Mutational analysis of a minibinder against a bacterial ATPase

Target, a bacterial ATPase: MTIAIPIAEGRLAQHFGHCAQFAIISVDPDTKEILARTDVDAPPHQPGLLPQWLAVQGVTTVIAGGMGQRAQDIFHSEGIATLIGAPADTPERLVAAHLAGTLKLGDNVCDH

Starting minibinder, 64 residues: SQEEEEDGPPLTEEQLLRIFRQSLRTYLRRRRQNAGSAEAERLDRRFMRFLRFLMRMMRRARAQ

Co-folded model of the target and the binder:
Amino acid sequence: MTIAIPIAEGRLAQHFGHCAQFAIISVDPDTKEILARTDVDAPPHQPGLLPQWLAVQGVTTVIAGGMGQRAQDIFHSEGIATLIGAPADTPERLVAAHLAGTLKLGDNVCDH
Amino acid sequence: SQEEEEDGPPLTEEQLLRIFRQSLRTYLRRRRQNAGSAEAERLDRRFMRFLRFLMRMMRRARAQ
Repeated sequence: MTIAIPIAEGRLAQHFGHCAQFAIISVDPDTKEILARTDVDAPPHQPGLLPQWLAVQGVTTVIAGGMGQRAQDIFHSEGIATLIGAPADTPERLVAAHLAGTLKLGDNVCDH
Repeated sequence: SQEEEEDGPPLTEEQLLRIFRQSLRTYLRRRRQNAGSAEAERLDRRFMRFLRFLMRMMRRARAQ
């Protein structure tokens, strides 16, 4: 399981398409252990680029604050799960909460 | 709101080649790790879609 989280200053960046980096986190889904974290520079924003680029990185899940419908559609066509409305927290805490079933999701920031 | 995402400046040929090289290295590594599995076929389809997308952007960068 490979989870991508857009980051700014060590925490989830609110907007999926306007972040400088992604935290790419490998997780053992049986033990719920974080196996590795690699922060990668995001390519510059272009419509449709980030979802397809993340698919090539082997991402299976994205946790974001806000995400536009085009990006959601592309991820779902690739079989990538999207968790939208996540709070601004560290990637490790977001992943841990998700795996524990305690991650609380709010509204999609991009809908406003 | 979804349509308010900024169209950033067009990517340069150099930026596009850098993205391509990084993605090709990742794809080749994962392809080798998944040889003979259904995941290998999914990786091929994903990379081909991504490559077609990059080629469209390259054509736009050259048309200026």

The site comprised a target loop from Pro43 to Gly48, the following helix bearing Leu49, Gln52, Trp53, Val56 and Gln57, and Glu78 on another helix. The starting binder met it with an N-terminal loop and two helices. All structures and binding effects described here were computed rather than measured. Mutations always refer to the binder, and each variant was made from the best design so far.

(1) Status of T26V: predicted affinity improved over the starting design. In helix 1, both threonine and valine lay against target Gln57. Exchanging a hydroxyl for a methyl group probably suited a contact based on packing rather than hydrogen bonding. The mutation was kept.

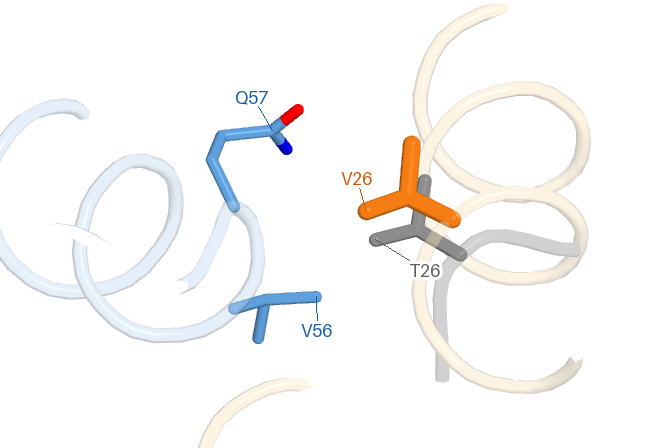
T26V, with the old side chain in gray, the new one in orange, and target Val56 and Gln57 in blue. Here and below, any dashes link polar atoms that lie close in one sampled model; the description keeps to bonds found in a majority of the models.

(2) V26N and R46W were tried together; modelled binding dropped sharply. Binder Arg46, in helix 2, had touched target Ala55 and held target Glu78 by a salt bridge and a hydrogen bond to its backbone. The variant could not be placed reliably, so its contacts were unknown. Loss of the charge pair was a plausible cause, although V26N may have contributed.

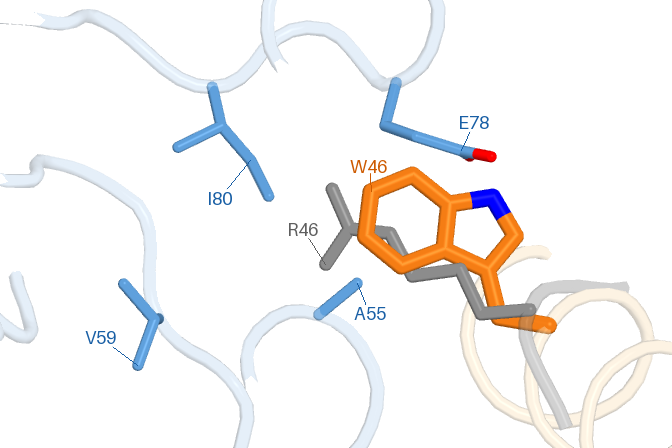
R46W with target Ala55, Val59, Glu78 and Ile80.

(3) In the V26N, R30S variant, predicted binding was much weaker than in the best design so far. Binder Asn26 hydrogen-bonded to target Gln57, but binder Gln22 ceased to. Serine at position 30 also lost the arginine's hydrogen bond to the target Gln57 backbone and its packing against that residue and Gly58. Helix 1 apparently held the target less well, though neither mutation was isolated.

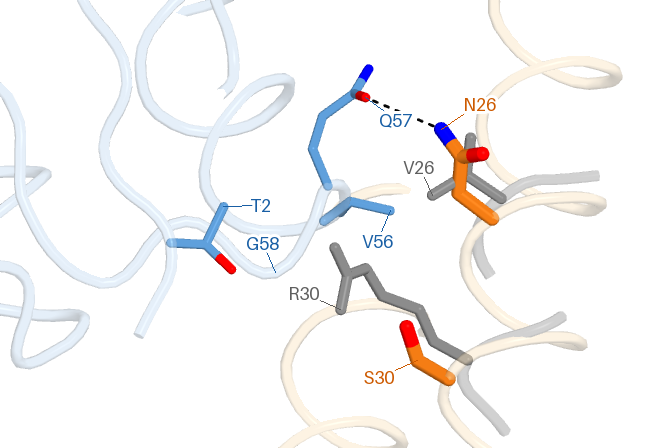
R30S and V26N near target Val56, Gln57 and Gly58.

(4) Status of E4L, E6Y, G8L and Q22T: predicted affinity diminished. In the binder loop, Leu8 gained packing against target His45, Leu4 only grazed the target, and Tyr6 made no lasting contact. In helix 1, threonine lost the hydrogen bonds from binder Gln22 to target Trp53 and Gln57. Its shorter reach may have outweighed the new loop contact.

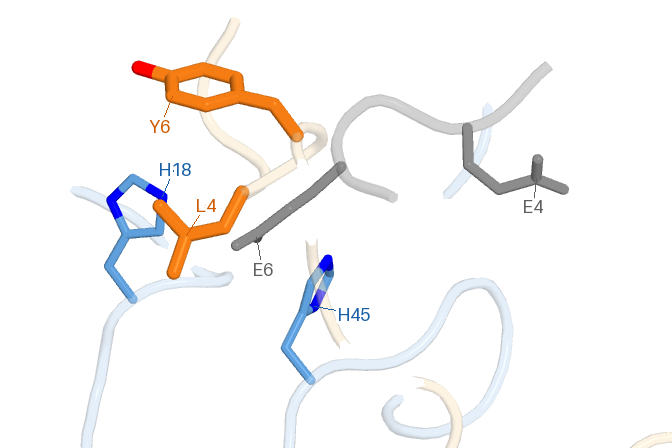
E4L and E6Y with target His18 and His45, the old binder superimposed on the new pose.

(5) E5S was tried; binding held steady in the model. Neither side chain at this loop position engaged the target consistently, which fitted the outcome. The mutation was not kept.

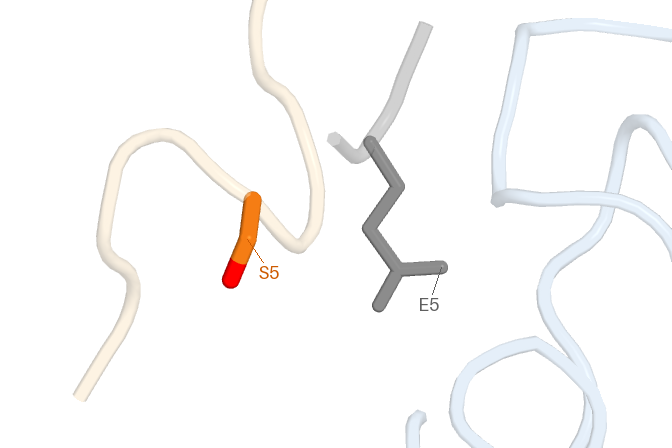
E5S, the old binder superimposed on the new pose, with no target residue near enough to draw.

(6) In the Q22Y variant, predicted binding was about as strong as in the best design so far. Tyrosine kept the hydrogen bond to target Gln57 and replaced the one to target Trp53 with packing against Trp53 and Val40. Binder Arg46 also gained a hydrogen bond to the target Ala55 backbone. The exchange seemed roughly even, and glutamine stayed.

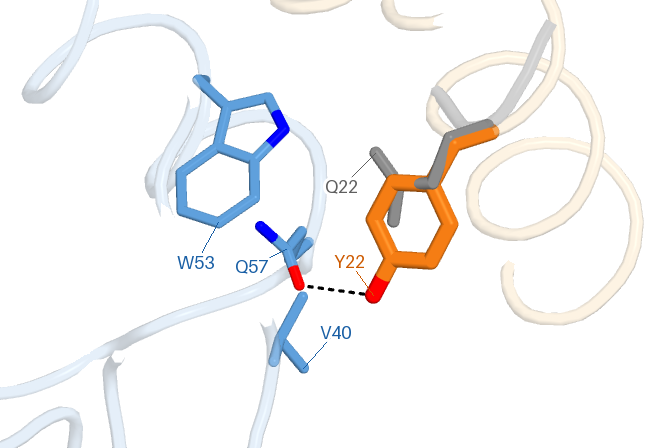
Q22Y with target Val40, Trp53 and Gln57.

(7) Status of E6K: predicted affinity was retained. Binder Glu6 had only brushed target Pro47, and lysine found no stable partner, suggesting that charge mattered little at this loop position. The mutation was not adopted.

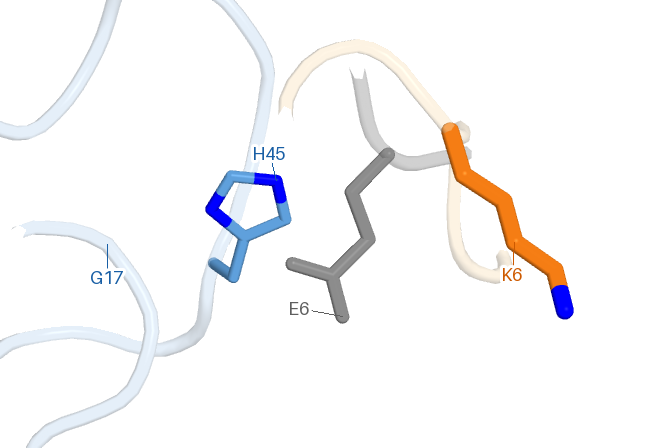
E6K with target Gly17 and His45.

(8) G8Y, R30Y, N34A and E39A were tried together; modelled binding rose. Where glycine had scarcely reached target Gln46, binder Tyr8 lay against target His45 and Pro47. Binder Tyr30 preserved the arginine's contacts with target Gln57 and Gly58, while binder positions 34 and 39 remained out of steady contact. Binder Arg46 added a hydrogen bond to the target Ala55 backbone and packing against target Val56. The new ring contacts in the loop may have helped, but no mutation was isolated. All four were carried forward.

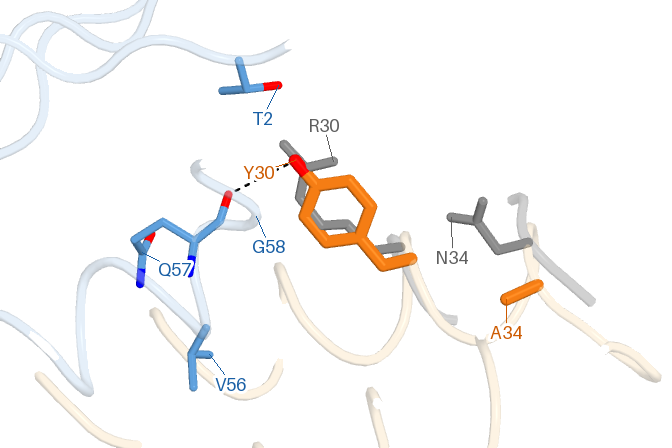
R30Y and N34A with target Val56, Gln57 and Gly58.

(9) In the L11M, R21A, Y30R, M57Q variant, computed binding roughly matched the best design so far. Binder Met11 gained contact with target Leu49, but binder Arg30 kept only target Gly58, and glutamine at binder position 57 made only slight contact with target Gln46. Binder position 21 had no steady partner before or after. Gains and losses may have cancelled, and the set was not kept.

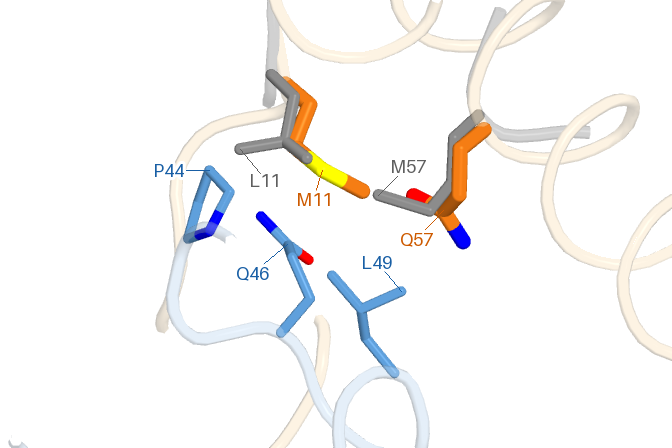
L11M and M57Q with target Pro44, Gln46 and Leu49.

(10) Status of Q15I with R46F: predicted affinity diminished greatly. No dependable pose emerged. Binder Gln15 had only skimmed target Pro44, whereas binder Arg46 had engaged target Ala55, Val56 and Glu78. As in variant 2, an aromatic residue had replaced this arginine, strengthening the inference that its charge and hydrogen bonds mattered.

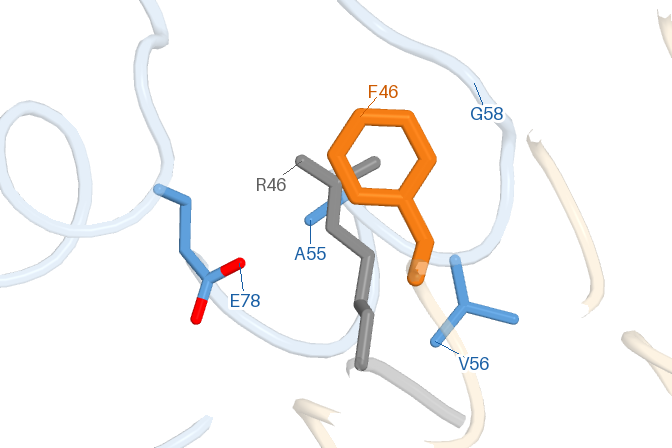
R46F with target Ala55, Val56, Gly58 and Glu78.

(11) L11M was tried alone; modelled binding was essentially unchanged. Methionine preserved leucine's contacts with target Pro44 and Gln46 and extended to target Leu49. Either hydrophobic side chain seemed adequate at this loop position, and leucine stayed.

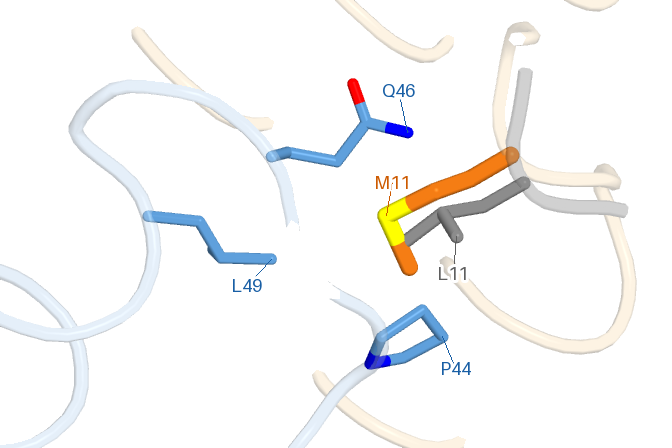
L11M with target Pro44, Gln46 and Leu49.

(12) In the Q15I, Y30T variant, predicted binding was far weaker than in the best design so far. Binder Ile15 settled against target Pro44, but threonine lost all of the tyrosine's contacts with target Gln57 and Gly58, and binder Arg46 parted from target Val56. Together with variant 3, this suggested that binder position 30 needed a long side chain, although both variants carried a second mutation.

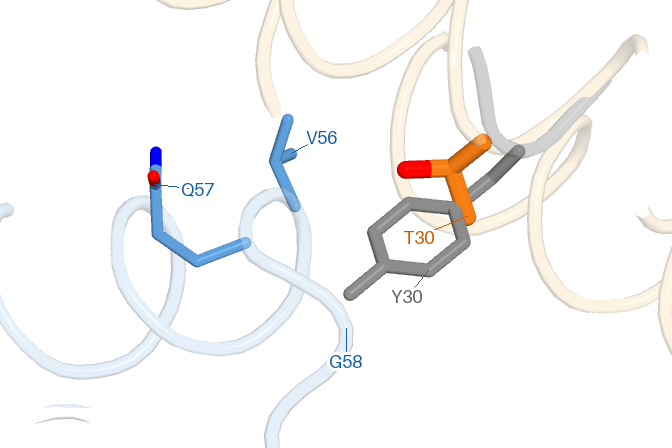
Y30T with target Val56, Gln57 and Gly58.

(13) Status of L11M, S23E, Y30R and F50L: predicted affinity fell steeply. The variant had no reliable placement on the target. Previously, binder Phe50 had rested against target Leu49, Gln52, Trp53 and Val56, and binder Ser23 had lain just within reach of target Trp53, Val56 and Gln57. A larger, charged glutamate might fit poorly beside that partly nonpolar surface, but the four effects could not be separated.

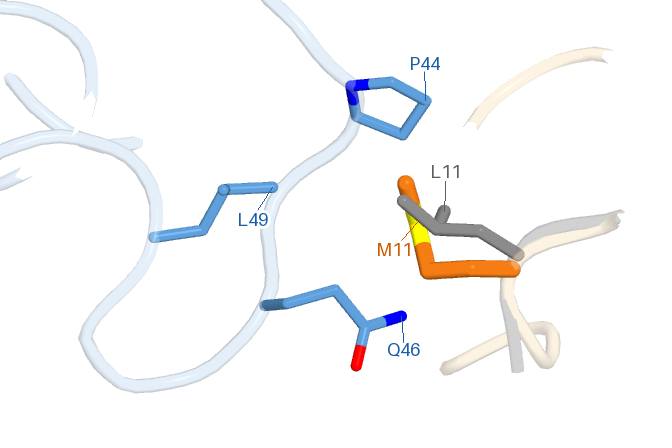
L11M with target Pro44, Gln46 and Leu49, the variant superimposed on the earlier design's pose.

(14) M57S was tried; binding dropped in the model. The methionine, late in helix 2, had leaned on target Gln46, whereas serine made no persistent contact. It was probably too small to reach the target loop.

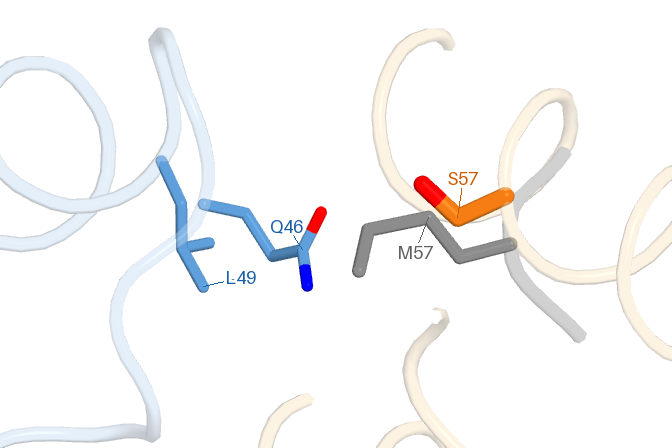
M57S with target Gln46 and Leu49.

(15) In the F50L, M57Q variant, predicted binding was stronger than in the best design so far. Binder Leu50 kept contact with target Gln52, Trp53 and Val56 but not Leu49, and the new glutamine only grazed target Gln46. Elsewhere, binder Arg45 gained a salt bridge with target Glu78, binder Gln15 met target Pro44, and binder Arg46 traded target Val56 for Ile80. The backbone of binder Pro9 lost its hydrogen bond to target Gln46. Contacts at the mutated positions did not explain the gain, which may have come from a resettling of the binder. Both mutations were kept, and the tolerance of leucine here cast more suspicion on S23E in variant 13.

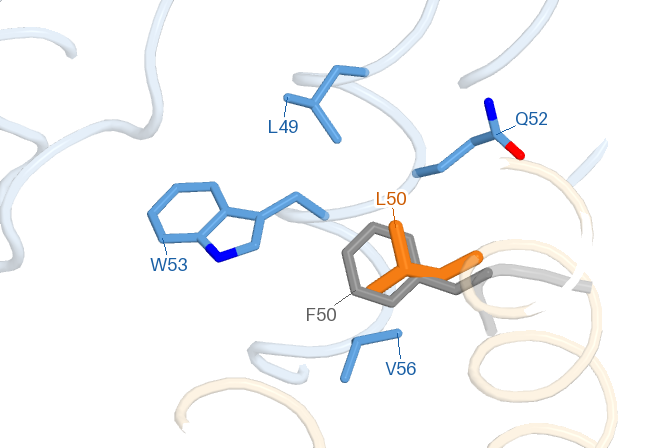
F50L with target Leu49, Gln52, Trp53 and Val56.

(16) Status of Y8H: predicted affinity was retained. Histidine still lay against target His45 and Pro47 but lacked the tyrosine's hydrogen bond to His45, while binder Gln57 gained one to target Gln46. The smaller ring appeared sufficient, but was not adopted.

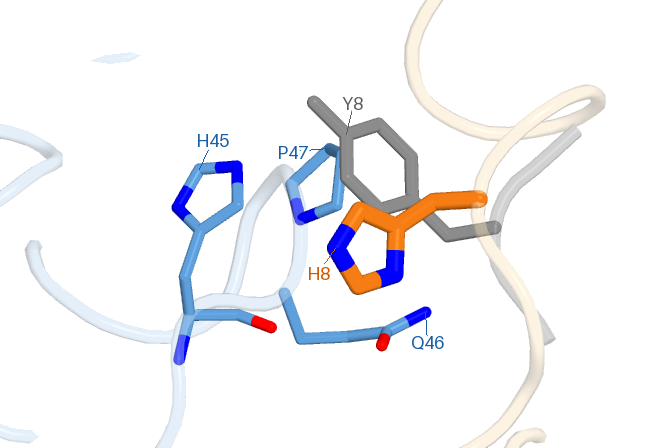
Y8H with target His45, Gln46 and Pro47.

(17) Y8E, L11M, L16V and L24R were tried together; modelled binding held steady. Binder Glu8 kept target Pro47 but lost His45, and binder Met11 added target Gln46 and Leu49. Binder positions 16 and 24 remained without steady contacts. Extra packing on the target loop, also supplied by binder Ile19 and Phe53, may have offset the missing ring. None of the mutations was kept.

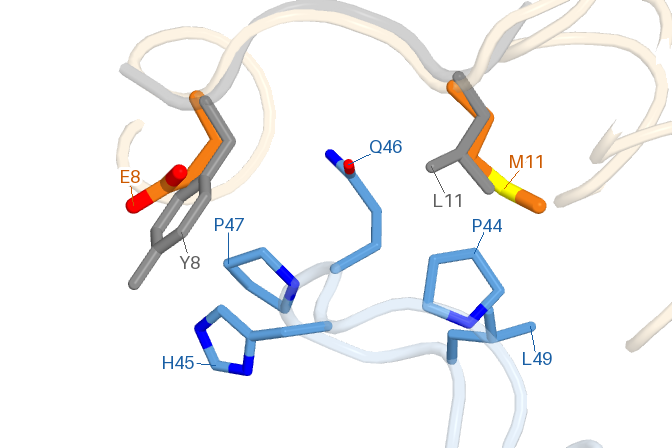
L11M and Y8E with target Pro44, His45, Gln46, Pro47 and Leu49.

(18) In the F53I, Q57T variant, predicted binding was weaker than in the best design so far. Isoleucine touched target Gly48, Leu49 and Gln52, as phenylalanine had, and threonine packed against target Gln46, so local contacts offered little explanation. Although new hydrogen bonds formed elsewhere, binder Arg45, Arg46 and Phe47 lost contacts with target Glu78, Ile80 and Val56, respectively. Helix 2 may have sat less favorably.

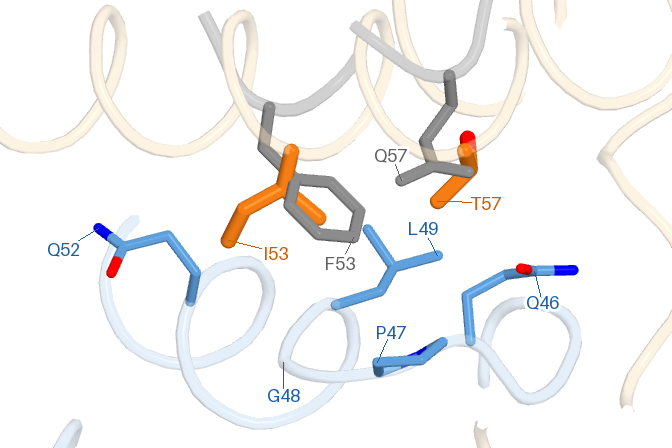
F53I and Q57T with target Gln46, Gly48, Leu49 and Gln52.

(19) Status of Q22R, R49Y, F53Y and Q57Y: predicted affinity diminished greatly. Binder Arg22 touched target Val40 but lost the hydrogen bonds to target Trp53 and Gln57. Binder Tyr49 merely rested against target Glu78, where arginine had formed a salt bridge and also hydrogen-bonded to target Ser77. The salt bridge that binder Glu5 had by then formed with target Arg70 disappeared too. These polar losses probably outweighed a new hydrogen bond from binder Tyr53 to the target Pro47 backbone and the packing of binder Tyr57 against target Gln46.

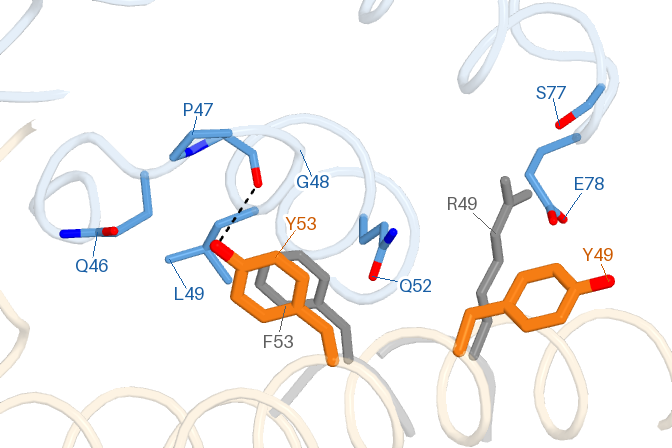
F53Y and R49Y with target Pro47, Gly48, Leu49, Gln52, Ser77 and Glu78.

Variant 15 was the best design overall, with far stronger predicted binding than the start. It carried G8Y, T26V, R30Y, N34A, E39A, F50L and M57Q, and its interface was modelled with confidence.

Final sequence: SQEEEEDYPPLTEEQLLRIFRQSLRVYLRYRRQAAGSAAAERLDRRFMRLLRFLMRQMRRARAQ

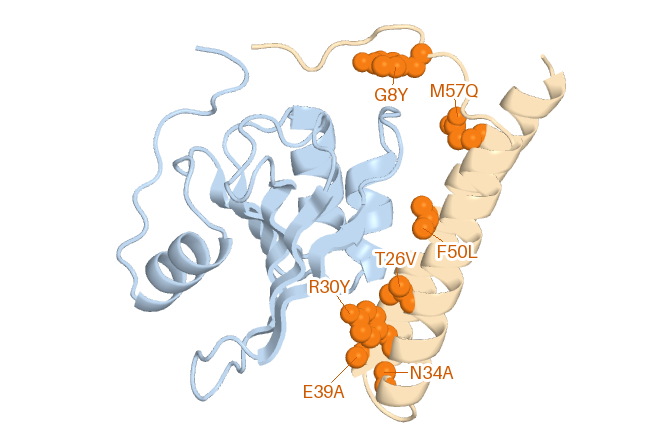
The final complex, with the target in pale blue, the binder in pale orange and side chains that differ from the start as orange spheres.

The predictions favored a binder with a hydrophobic center flanked by polar anchors. In helix 2, Phe47, Leu50 and Phe53 covered the target surface from Gly48 to Val56, while binder Arg45, Arg46 and Arg49 supplied positive charge around target Glu78. In helix 1, the preferred residues were glutamine or tyrosine at position 22 to engage target Trp53 and Gln57, valine over threonine at 26, and a long tyrosine or arginine at 30. Against the target loop, binder position 11 accepted leucine or methionine, and position 8 accepted tyrosine, histidine or, alongside other mutations, glutamate.

The predictions disfavored serine at binder position 57, where methionine or glutamine served. On the less certain evidence of combined mutations, they also argued against aromatic replacements for binder Arg46 or Arg49, short side chains at position 30, threonine or arginine at 22, asparagine at 26 and glutamate at 23.